A helix glutamate, right beside an arginine, is the landmark of this site on a cytoplasmic protein from Paraburkholderia. The binder was an antibody Fv. Nothing here was measured: every structure and effect is a prediction.

Target sequence: MSDENYDVDAAVTHLNAHAHADSNGRCAAYVRQALAAGGIVIPQGPAVNYAKNYGPVLREHGFIEVSASELITPRKGDTAVIQPYPGGNVAGHITMYNGQRWVSDFRQNDMWGGPGYRQNKPAYKVYRWQGAQ

Starting Fv: VH: EVQLQESGPSLVKPSQTLSLTCSVTGDSITRRFWSWIRKFPGNKLEYMGYIAPNGFTYYHPSLKSRISITRDTSKNQHYLQLSSVTTEDTATYYCANRRETYWGEGTLVTVSA VL: DIVLTQSPATLSVTPGDSVSLSCRASQSIIGFLHWYQQKSHESPRLLIKYSTILLSGIPSRFSGSGSGTDFTLSINSVETEDFGMYFCQQRKSLPYTFGGGTKLEIK

Predicted complex (target, then binder):
């Protein structure tokens, strides 16, 4: 029995049920809890304090970076890790695609979530879990 | 319990291709990432690369032109091929899962004229 | 590549001593550091993940600390089965890299 199983639908369902209309600054906690609802438990600690650091964590849990061509059409469960920009929150941002929209601690209009990220377009990577289970 | 065992020749001549097999028991290889790591004389460890459940591979940039990691799901085996070897490729080769909680016993490969 | 420097290269101790092994990274790896033990004629064994988290089955005399660039593996009251090589590994960035190892040997 693999401990790397992941129920993307359960993760997205959890995130949809808990997300707010507006950000409360807790994107990493909300996405981590969604991952846990899908069966991926990420231990808390310095590596996961900030959203910007989740790339290596996701790689440890069966995610692979999505290529630029694949980003044109996101898939349910795709998880974006966005680096901070000057003047913004030092934690960066993390958000998951639910099949229709990007969601974090709040329901976002696009992957960027808000005008600061949308204007600055800092470095980011999108991760996709291997669905071949 | 997941178990891994490396196999292949222990002696390879320079310029030839080093080919190793990792045989996995106790789980299906399609459910996990599988890695190759080698340990040089002098205790220097090098992460060589991995194969993902969907077949995607990652290779160490210094090896990218010479390395191939493949699998045969019907035999529950994955493979390492390293072409154009030199004596600097002499090492003990390990296969492991991506989290490196299961390791094979390792196999010493000597590259010698 | 992120370079990990382990010190000391060799640490000679008597069973019952407490020891600390150092791993320093050439740039911040935040907390993405793992510790491995390798005894003679054995494969490496993961002891600690994410700098501080002991794997199930690892004796509580082992502990890890540190973040950023400076990391420590501590063994409280070394036992005879603890002698061998210890390696740190960073998993923040591919390629993952290992330190050069510390040999823990009997005095």
């Amino acid at each position: 029995m693999s401990d790397e199983n992941y129920d993307v639908d359960a993760a997205v369902t959890h995130l949809n049920a808990h997300a707010h209309a507006d950000s409360n600054g807790r994107c990493a906690a909300y996405v981590r809890q969604a991952l846990a609802a899908g069966g991926i438990v990420i231990p808390q600690g310095p590596a996961v304090n900030y959203a910007k650091n989740y790339g290596p964590v996701l790689r440890e849990h069966g995610f692979i970076e999505v290529s630029a061509s694949e980003l044109i059409t996101p898939r349910k469960g795709d998880t974006a890790v966005i680096q901070p920009y000057p003047g913004g929150n030092v934690a960066g941002h993390i958000t998951m695609y639910n099949g229709q929209r990007w969601v974090s601690d709040f329901r976002q209009n696009d992957m960027w979530g808000g005008p600061g990220y949308r204007q600055n377009k800092p470095a980011y990577k999108v991760y996709r879990w291997q669905g071949a289970q | 319990e997941v178990q891994l065992q490396e196999s292949g020749p222990s002696l390879v001549k320079p310029s030839q291709t080093l080919s190793l097999t990792c045989s996995v028991t106790g789980d299906s290889i399609t459910r996990r990432f599988w890695s190759w790591i080698r340990k040089f004389p002098g205790n220097k460890l090098e992460y060589m690369g991995y194969i993902a459940p969907n077949g995607f591979t990652y290779y160490h940039p210094s090896l990218k032109s010479r390395i191939s990691i493949t699998r045969d799901t019907s035999k529950n085996q994955h493979y390492l091929q390293l072409s154009s070897v030199t004596t600097e490729d002499t090492a003990t080769y390990y296969c492991a899962n991506r989290r490196e909680t299961y390791w094979g016993e390792g196999t010493l490969v000597t590259v010698s004229a | 590549d992120i370079v990990l420097t382990q010190s000391p290269a060799t640490l000679s101790v008597t069973p019952g001593d407490s020891v600390s092994l150092s791993c320093r990274a050439s740039q911040s790896i935040i907390g993405f550091l793992h510790w491995y033990q390798q005894k003679s004629h054995e494969s490496p064994r993961l002891l600690i993940k994410y700098s501080t988290i002991l794997l199930s089955g690892i004796p509580s005399r082992f502990s890890g600390s540190g973040s950023g660039t400076d990391f420590t593996l501590s063994i409280n009251s070394v036992e005879t089965e603890d002698f061998g090589m210890y390696f740190c590994q960073q998993r923040k960035s591919l390629p993952y890299t290992f330190g050069g190892g510390t040999k823990l040997e009997i005095k």

Numbering runs sequentially along each chain, not by an antibody scheme. Each candidate was built on and compared with the reference, the best design up to then.

## Candidate 1

Heavy-chain Pro53→Leu came with light-chain Ile30→Val and Phe32→Tyr. The proline had touched target Gln130, the isoleucine Asn53, and the phenylalanine Ala47, Pro56 and Val57. Following these replacements, the binder was predicted to bind far more weakly. No reliable pose emerged to explain why.

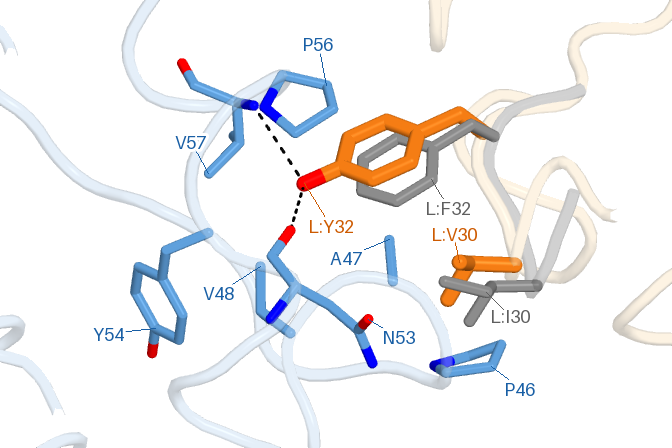
Light-chain Phe32→Tyr and Ile30→Val near target Ala47, Asn53, Pro56 and Val57, with old side chains gray, new ones orange and the target blue. These views use one predicted model apiece and draw its polar contacts as dashes; only those that persist from model to model count as bonds in the text.

## Candidate 2

The replacements were heavy-chain Phe33→Asn and Arg98→Trp, plus light-chain Phe32→Leu. Both phenylalanines had packed against the target, the heavy-chain one at Gly62, Ile64 and Gln130, while the arginine hydrogen-bonded to target Arg59's backbone. In the model, the set seemed to hurt binding. Its placement was uncertain, but losing two aromatic rings may have cost packing.

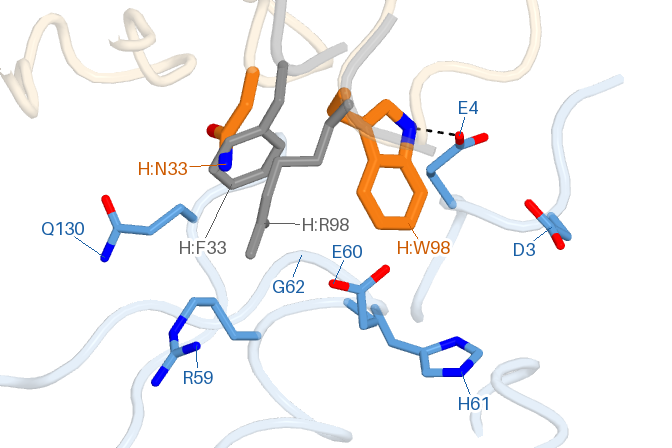
Heavy-chain Arg98→Trp and Phe33→Asn near target Arg59, Gly62 and Gln130.

## Candidate 3

Heavy-chain Thr30→Asn and Arg98→Pro joined light-chain Arg91→Asp. The threonine had no steady contact, Arg98 held target Arg59's backbone, and Arg91 formed a salt bridge with target Glu60. One would expect this variant to bind far more weakly than the reference. No dependable pose resulted, though an aspartate facing Glu60 would plausibly be repelled.

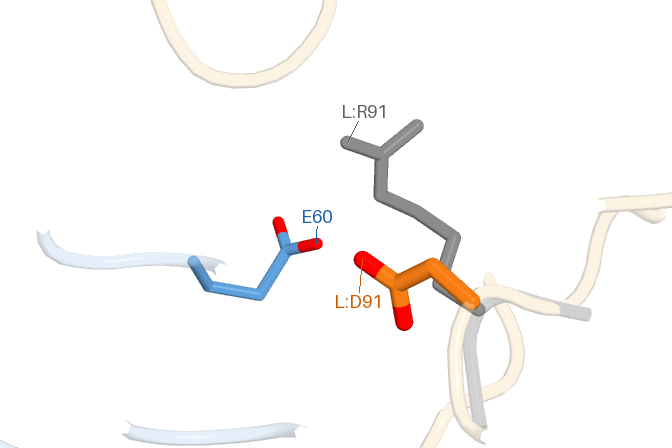
Light-chain Arg91→Asp near target Glu60, laid onto the reference pose.

## Candidate 4

Light-chain Ile30→Val alone shortened a side chain resting on target Asn53. Afterwards, predicted binding was about as strong as before, and the reference stayed. Valine touched target Ala47 as well as Asn53, suggesting that either branched hydrophobic residue fitted.

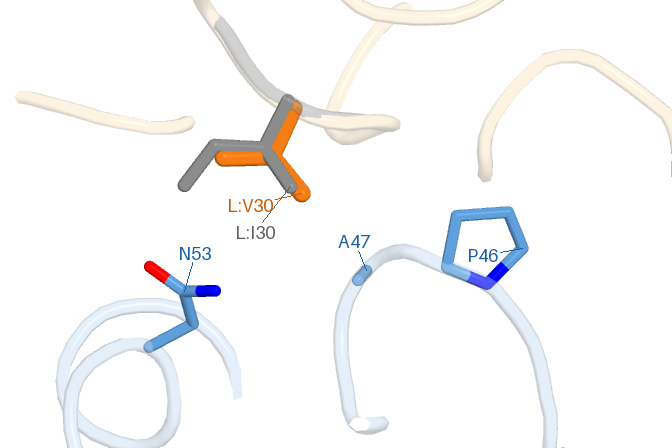
Light-chain Ile30→Val beside target Ala47 and Asn53.

## Candidate 5

Heavy-chain Asn54→Tyr and Arg99→Asn accompanied light-chain Arg91→Tyr. The originals had, respectively, hydrogen-bonded to target Gln130 and paired with Glu4 and Glu60. The combination seemed to hurt modelled binding badly. It gave no trustworthy pose, but removing two salt bridges together was a plausible cause.

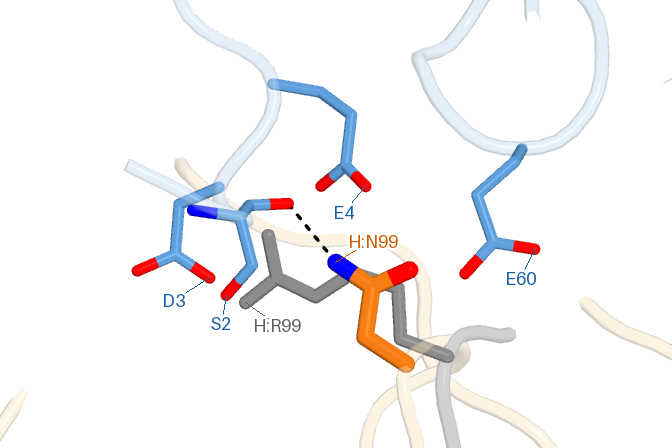
Heavy-chain Arg99→Asn near target Asp3 and Glu4.

## Candidate 6

Heavy-chain Pro53→Leu, in CDR-H2, alone replaced the proline lying against target Gln130. This variant would be expected to bind more tightly, and it became the reference.

Leucine reached target Trp129 and Gly131, probably covering more of the C-terminal end than proline could. Heavy-chain Arg31 and Phe33 gained backbone hydrogen bonds to target Ser2 and Glu4, although heavy-chain Arg99 lost its Glu4 salt bridge.

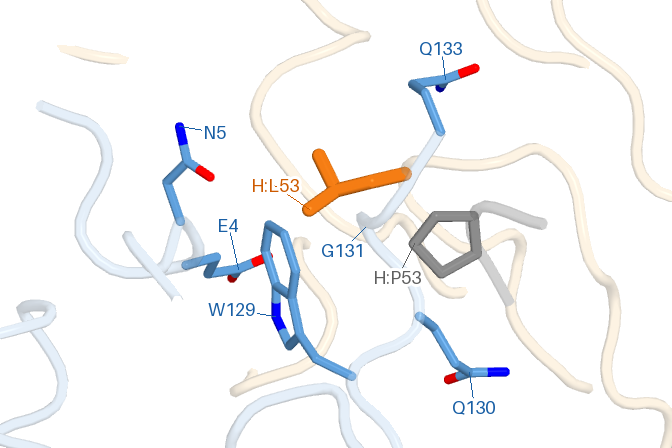
Heavy-chain Pro53→Leu beside target Trp129, Gln130 and Gly131.

## Candidate 7

Heavy-chain Tyr50→Asn and Phe56→Thr came with light-chain Lys92→Trp. The tyrosine had hydrogen-bonded to target Gln130, which the phenylalanine grazed, and the lysine had brushed Pro56 and Arg59. With these changes, predicted binding was weaker.

Tryptophan packed on target Pro56, but neither smaller heavy-chain residue kept a steady contact. The loss of contacts around Gln130 may have outweighed that gain.

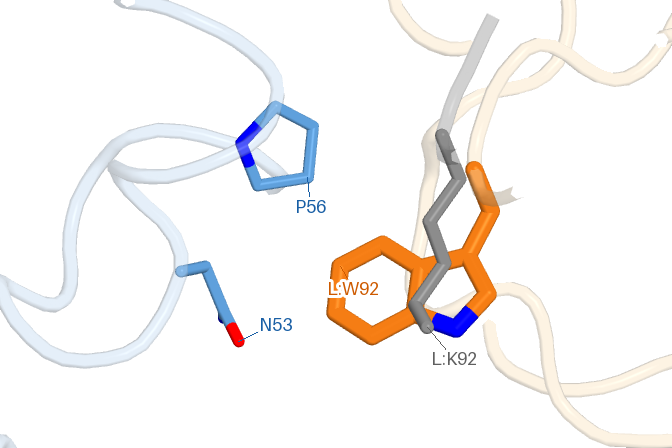
Light-chain Lys92→Trp near target Asn53 and Pro56.

## Candidate 8

Heavy-chain Phe33→Asn was combined with light-chain Phe32→Asp and Tyr50→Leu. These rings had covered, in order, target Gly62 and Gln130, the patch around Pro56, and Pro43. The trio appeared very harmful to computed binding. The pose was unresolved, but a charge on that largely nonpolar patch was probably unwelcome.

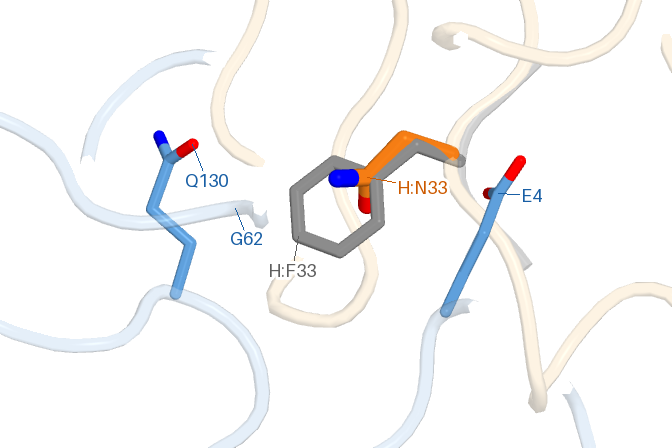
Heavy-chain Phe33→Asn near target Glu4, Gly62 and Gln130, laid onto the reference pose.

## Candidate 9

Heavy-chain Arg98→Trp joined light-chain Gly31→Leu and Tyr50→Lys. The arginine had bonded to target Arg59's backbone, the glycine skimmed Ala47, and the tyrosine lay on Pro43. One would expect much weaker binding than with the reference. Without a credible pose, crowding and lost contacts could not be told apart.

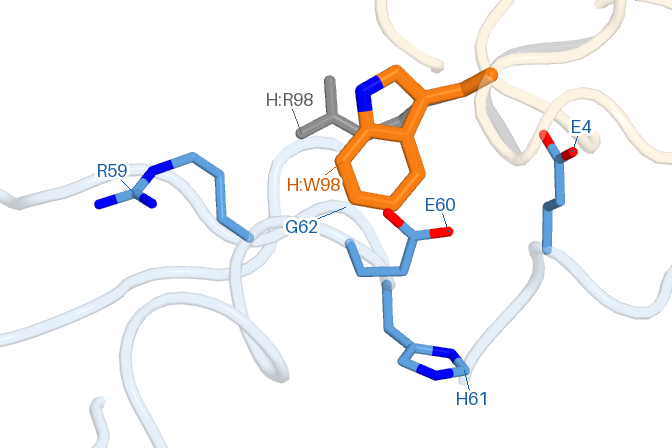
Heavy-chain Arg98→Trp near target Arg59 and Glu60, laid onto the reference pose.

## Candidate 10

Heavy-chain Ala52→Leu came with light-chain Ile30→Val and Thr52→Ile. The alanine had touched target Gln130, the isoleucine Asn53, and the threonine, only faintly, Pro46. Following these replacements, the binder was predicted to bind more strongly, and all three entered the new reference.

Leucine added target Ile64, valine added Ala47, and the new isoleucine settled against Pro46. Valine had earlier made little difference alone, so the two larger hydrophobic side chains were the likelier contributors.

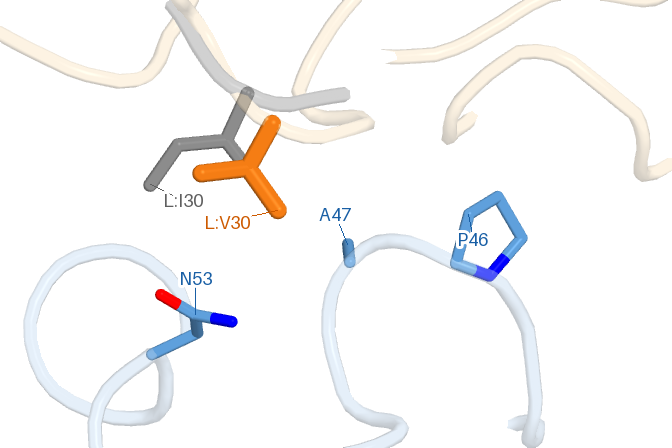
Light-chain Ile30→Val near target Pro46, Ala47 and Asn53.

## Candidate 11

Heavy-chain Phe33→His accompanied light-chain Val30→Pro and Phe32→Tyr. Phe33 had contacted target His61, Gly62, Trp129 and Gln130, while both light-chain residues touched Ala47 and Asn53. The set seemed to damage predicted binding severely. No clear pose was available, though proline might have distorted CDR-L1.

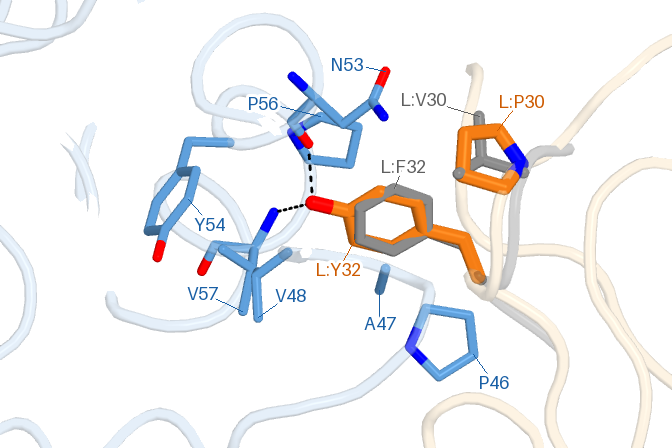
Light-chain Phe32→Tyr and Val30→Pro near target Ala47, Asn53 and Pro56.

## Candidate 12

Heavy-chain Phe33→His alone changed the ring lying between target His61, Gly62, Trp129 and Gln130. This variant would be expected to bind more weakly than the reference.

Histidine kept target Gly62 and touched Glu4 but lost the other three partners. The smaller, more polar ring probably filled this space less well.

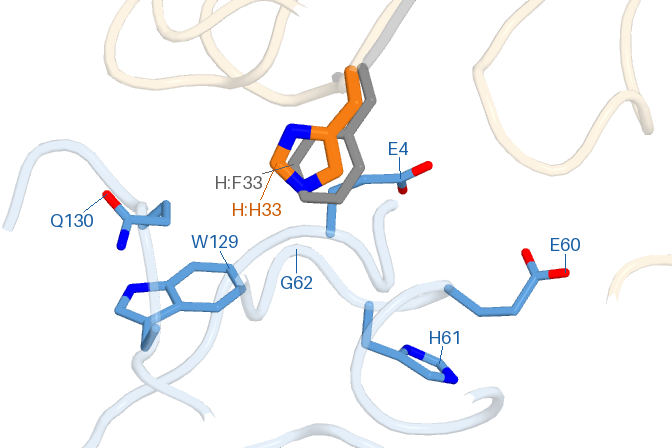
Heavy-chain Phe33→His among target Glu4, His61, Gly62 and Trp129.

## Candidate 13

Heavy-chain Arg31→Ser and Phe33→Ile joined light-chain Tyr96→Arg. The arginine had lightly touched target Ser2 and Glu4, and the tyrosine Arg59 and Glu60, while Phe33 sat against His61 and its neighbors. With these in place, computed binding was far weaker. No firm pose emerged, though losing the Phe33 ring may have contributed.

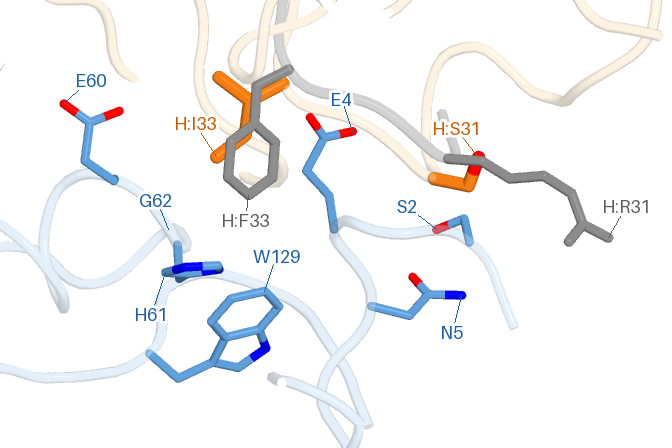
Heavy-chain Phe33→Ile and Arg31→Ser near target Ser2, Glu4, His61 and Gly62.

## Candidate 14

Heavy-chain Tyr58→Asp came with light-chain Phe32→Tyr and Ile53→Thr. Tyr58 had no steady contact, Phe32 lay on target Ala47, Asn53, Pro56 and Val57, and Ile53 touched Pro43. Together they seemed to help predicted binding greatly, giving a new reference.

Light-chain Tyr32 retained most of the packing and hydrogen-bonded to the backbone of target Asn53 and Val57. Threonine kept Pro43, and aspartate made no steady contact. The added hydroxyl was an attractive explanation, but it was never tested alone and also appeared in candidates 1 and 11, so context evidently mattered.

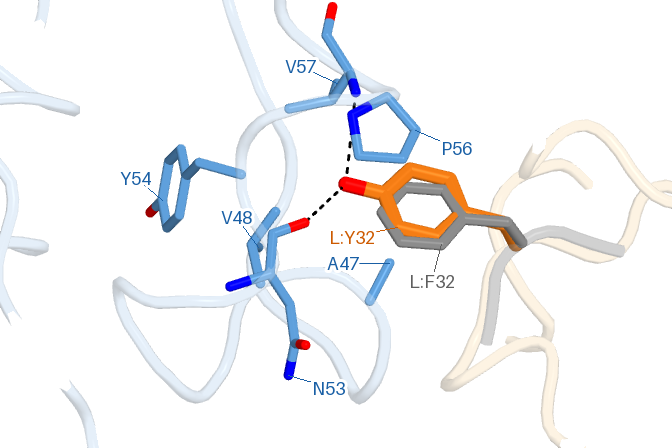
Light-chain Phe32→Tyr beside target Ala47, Asn53, Pro56 and Val57.

## The overall best

Candidate 14 was the best design, predicted to bind far more strongly than the start. It carried heavy-chain Leu52, Leu53 and Asp58, and light-chain Val30, Tyr32, Ile52 and Thr53.

Final Fv: VH: EVQLQESGPSLVKPSQTLSLTCSVTGDSITRRFWSWIRKFPGNKLEYMGYILLNGFTDYHPSLKSRISITRDTSKNQHYLQLSSVTTEDTATYYCANRRETYWGEGTLVTVSA VL: DIVLTQSPATLSVTPGDSVSLSCRASQSIVGYLHWYQQKSHESPRLLIKYSITLLSGIPSRFSGSGSGTDFTLSINSVETEDFGMYFCQQRKSLPYTFGGGTKLEIK

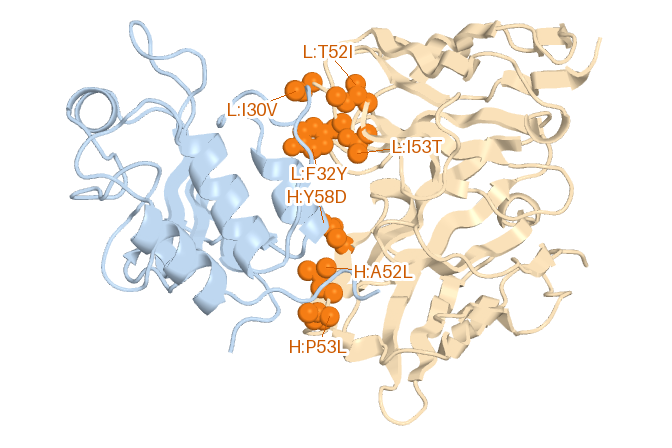
The final complex, with the target pale blue, the binder pale orange and side chains differing from the start as orange spheres.

## What this target wants

The predictions favored arginines facing the target's acidic residues: heavy-chain Arg32 and Arg99 at Asp3 and Glu4, and heavy-chain Arg98 and light-chain Arg91 at Glu60.

They also favored hydrophobic packing by heavy-chain Phe33 at target His61 and Gly62, and by leucines at heavy-chain 52 and 53 along target Trp129 to Gly131, with heavy-chain Asn54 hydrogen-bonding to Gln130. In the light chain, they favored an aromatic ring at 32, tyrosine in the final context, over target Pro56 and Val57, and Tyr50 and Ile52 against the target's Pro43 to Ala47 loop.

The clearest thing to avoid was histidine in place of heavy-chain Phe33. Removing the Glu60-binding arginines or putting charges on nonpolar patches also looked unfavorable, though those changes were only tested in combinations.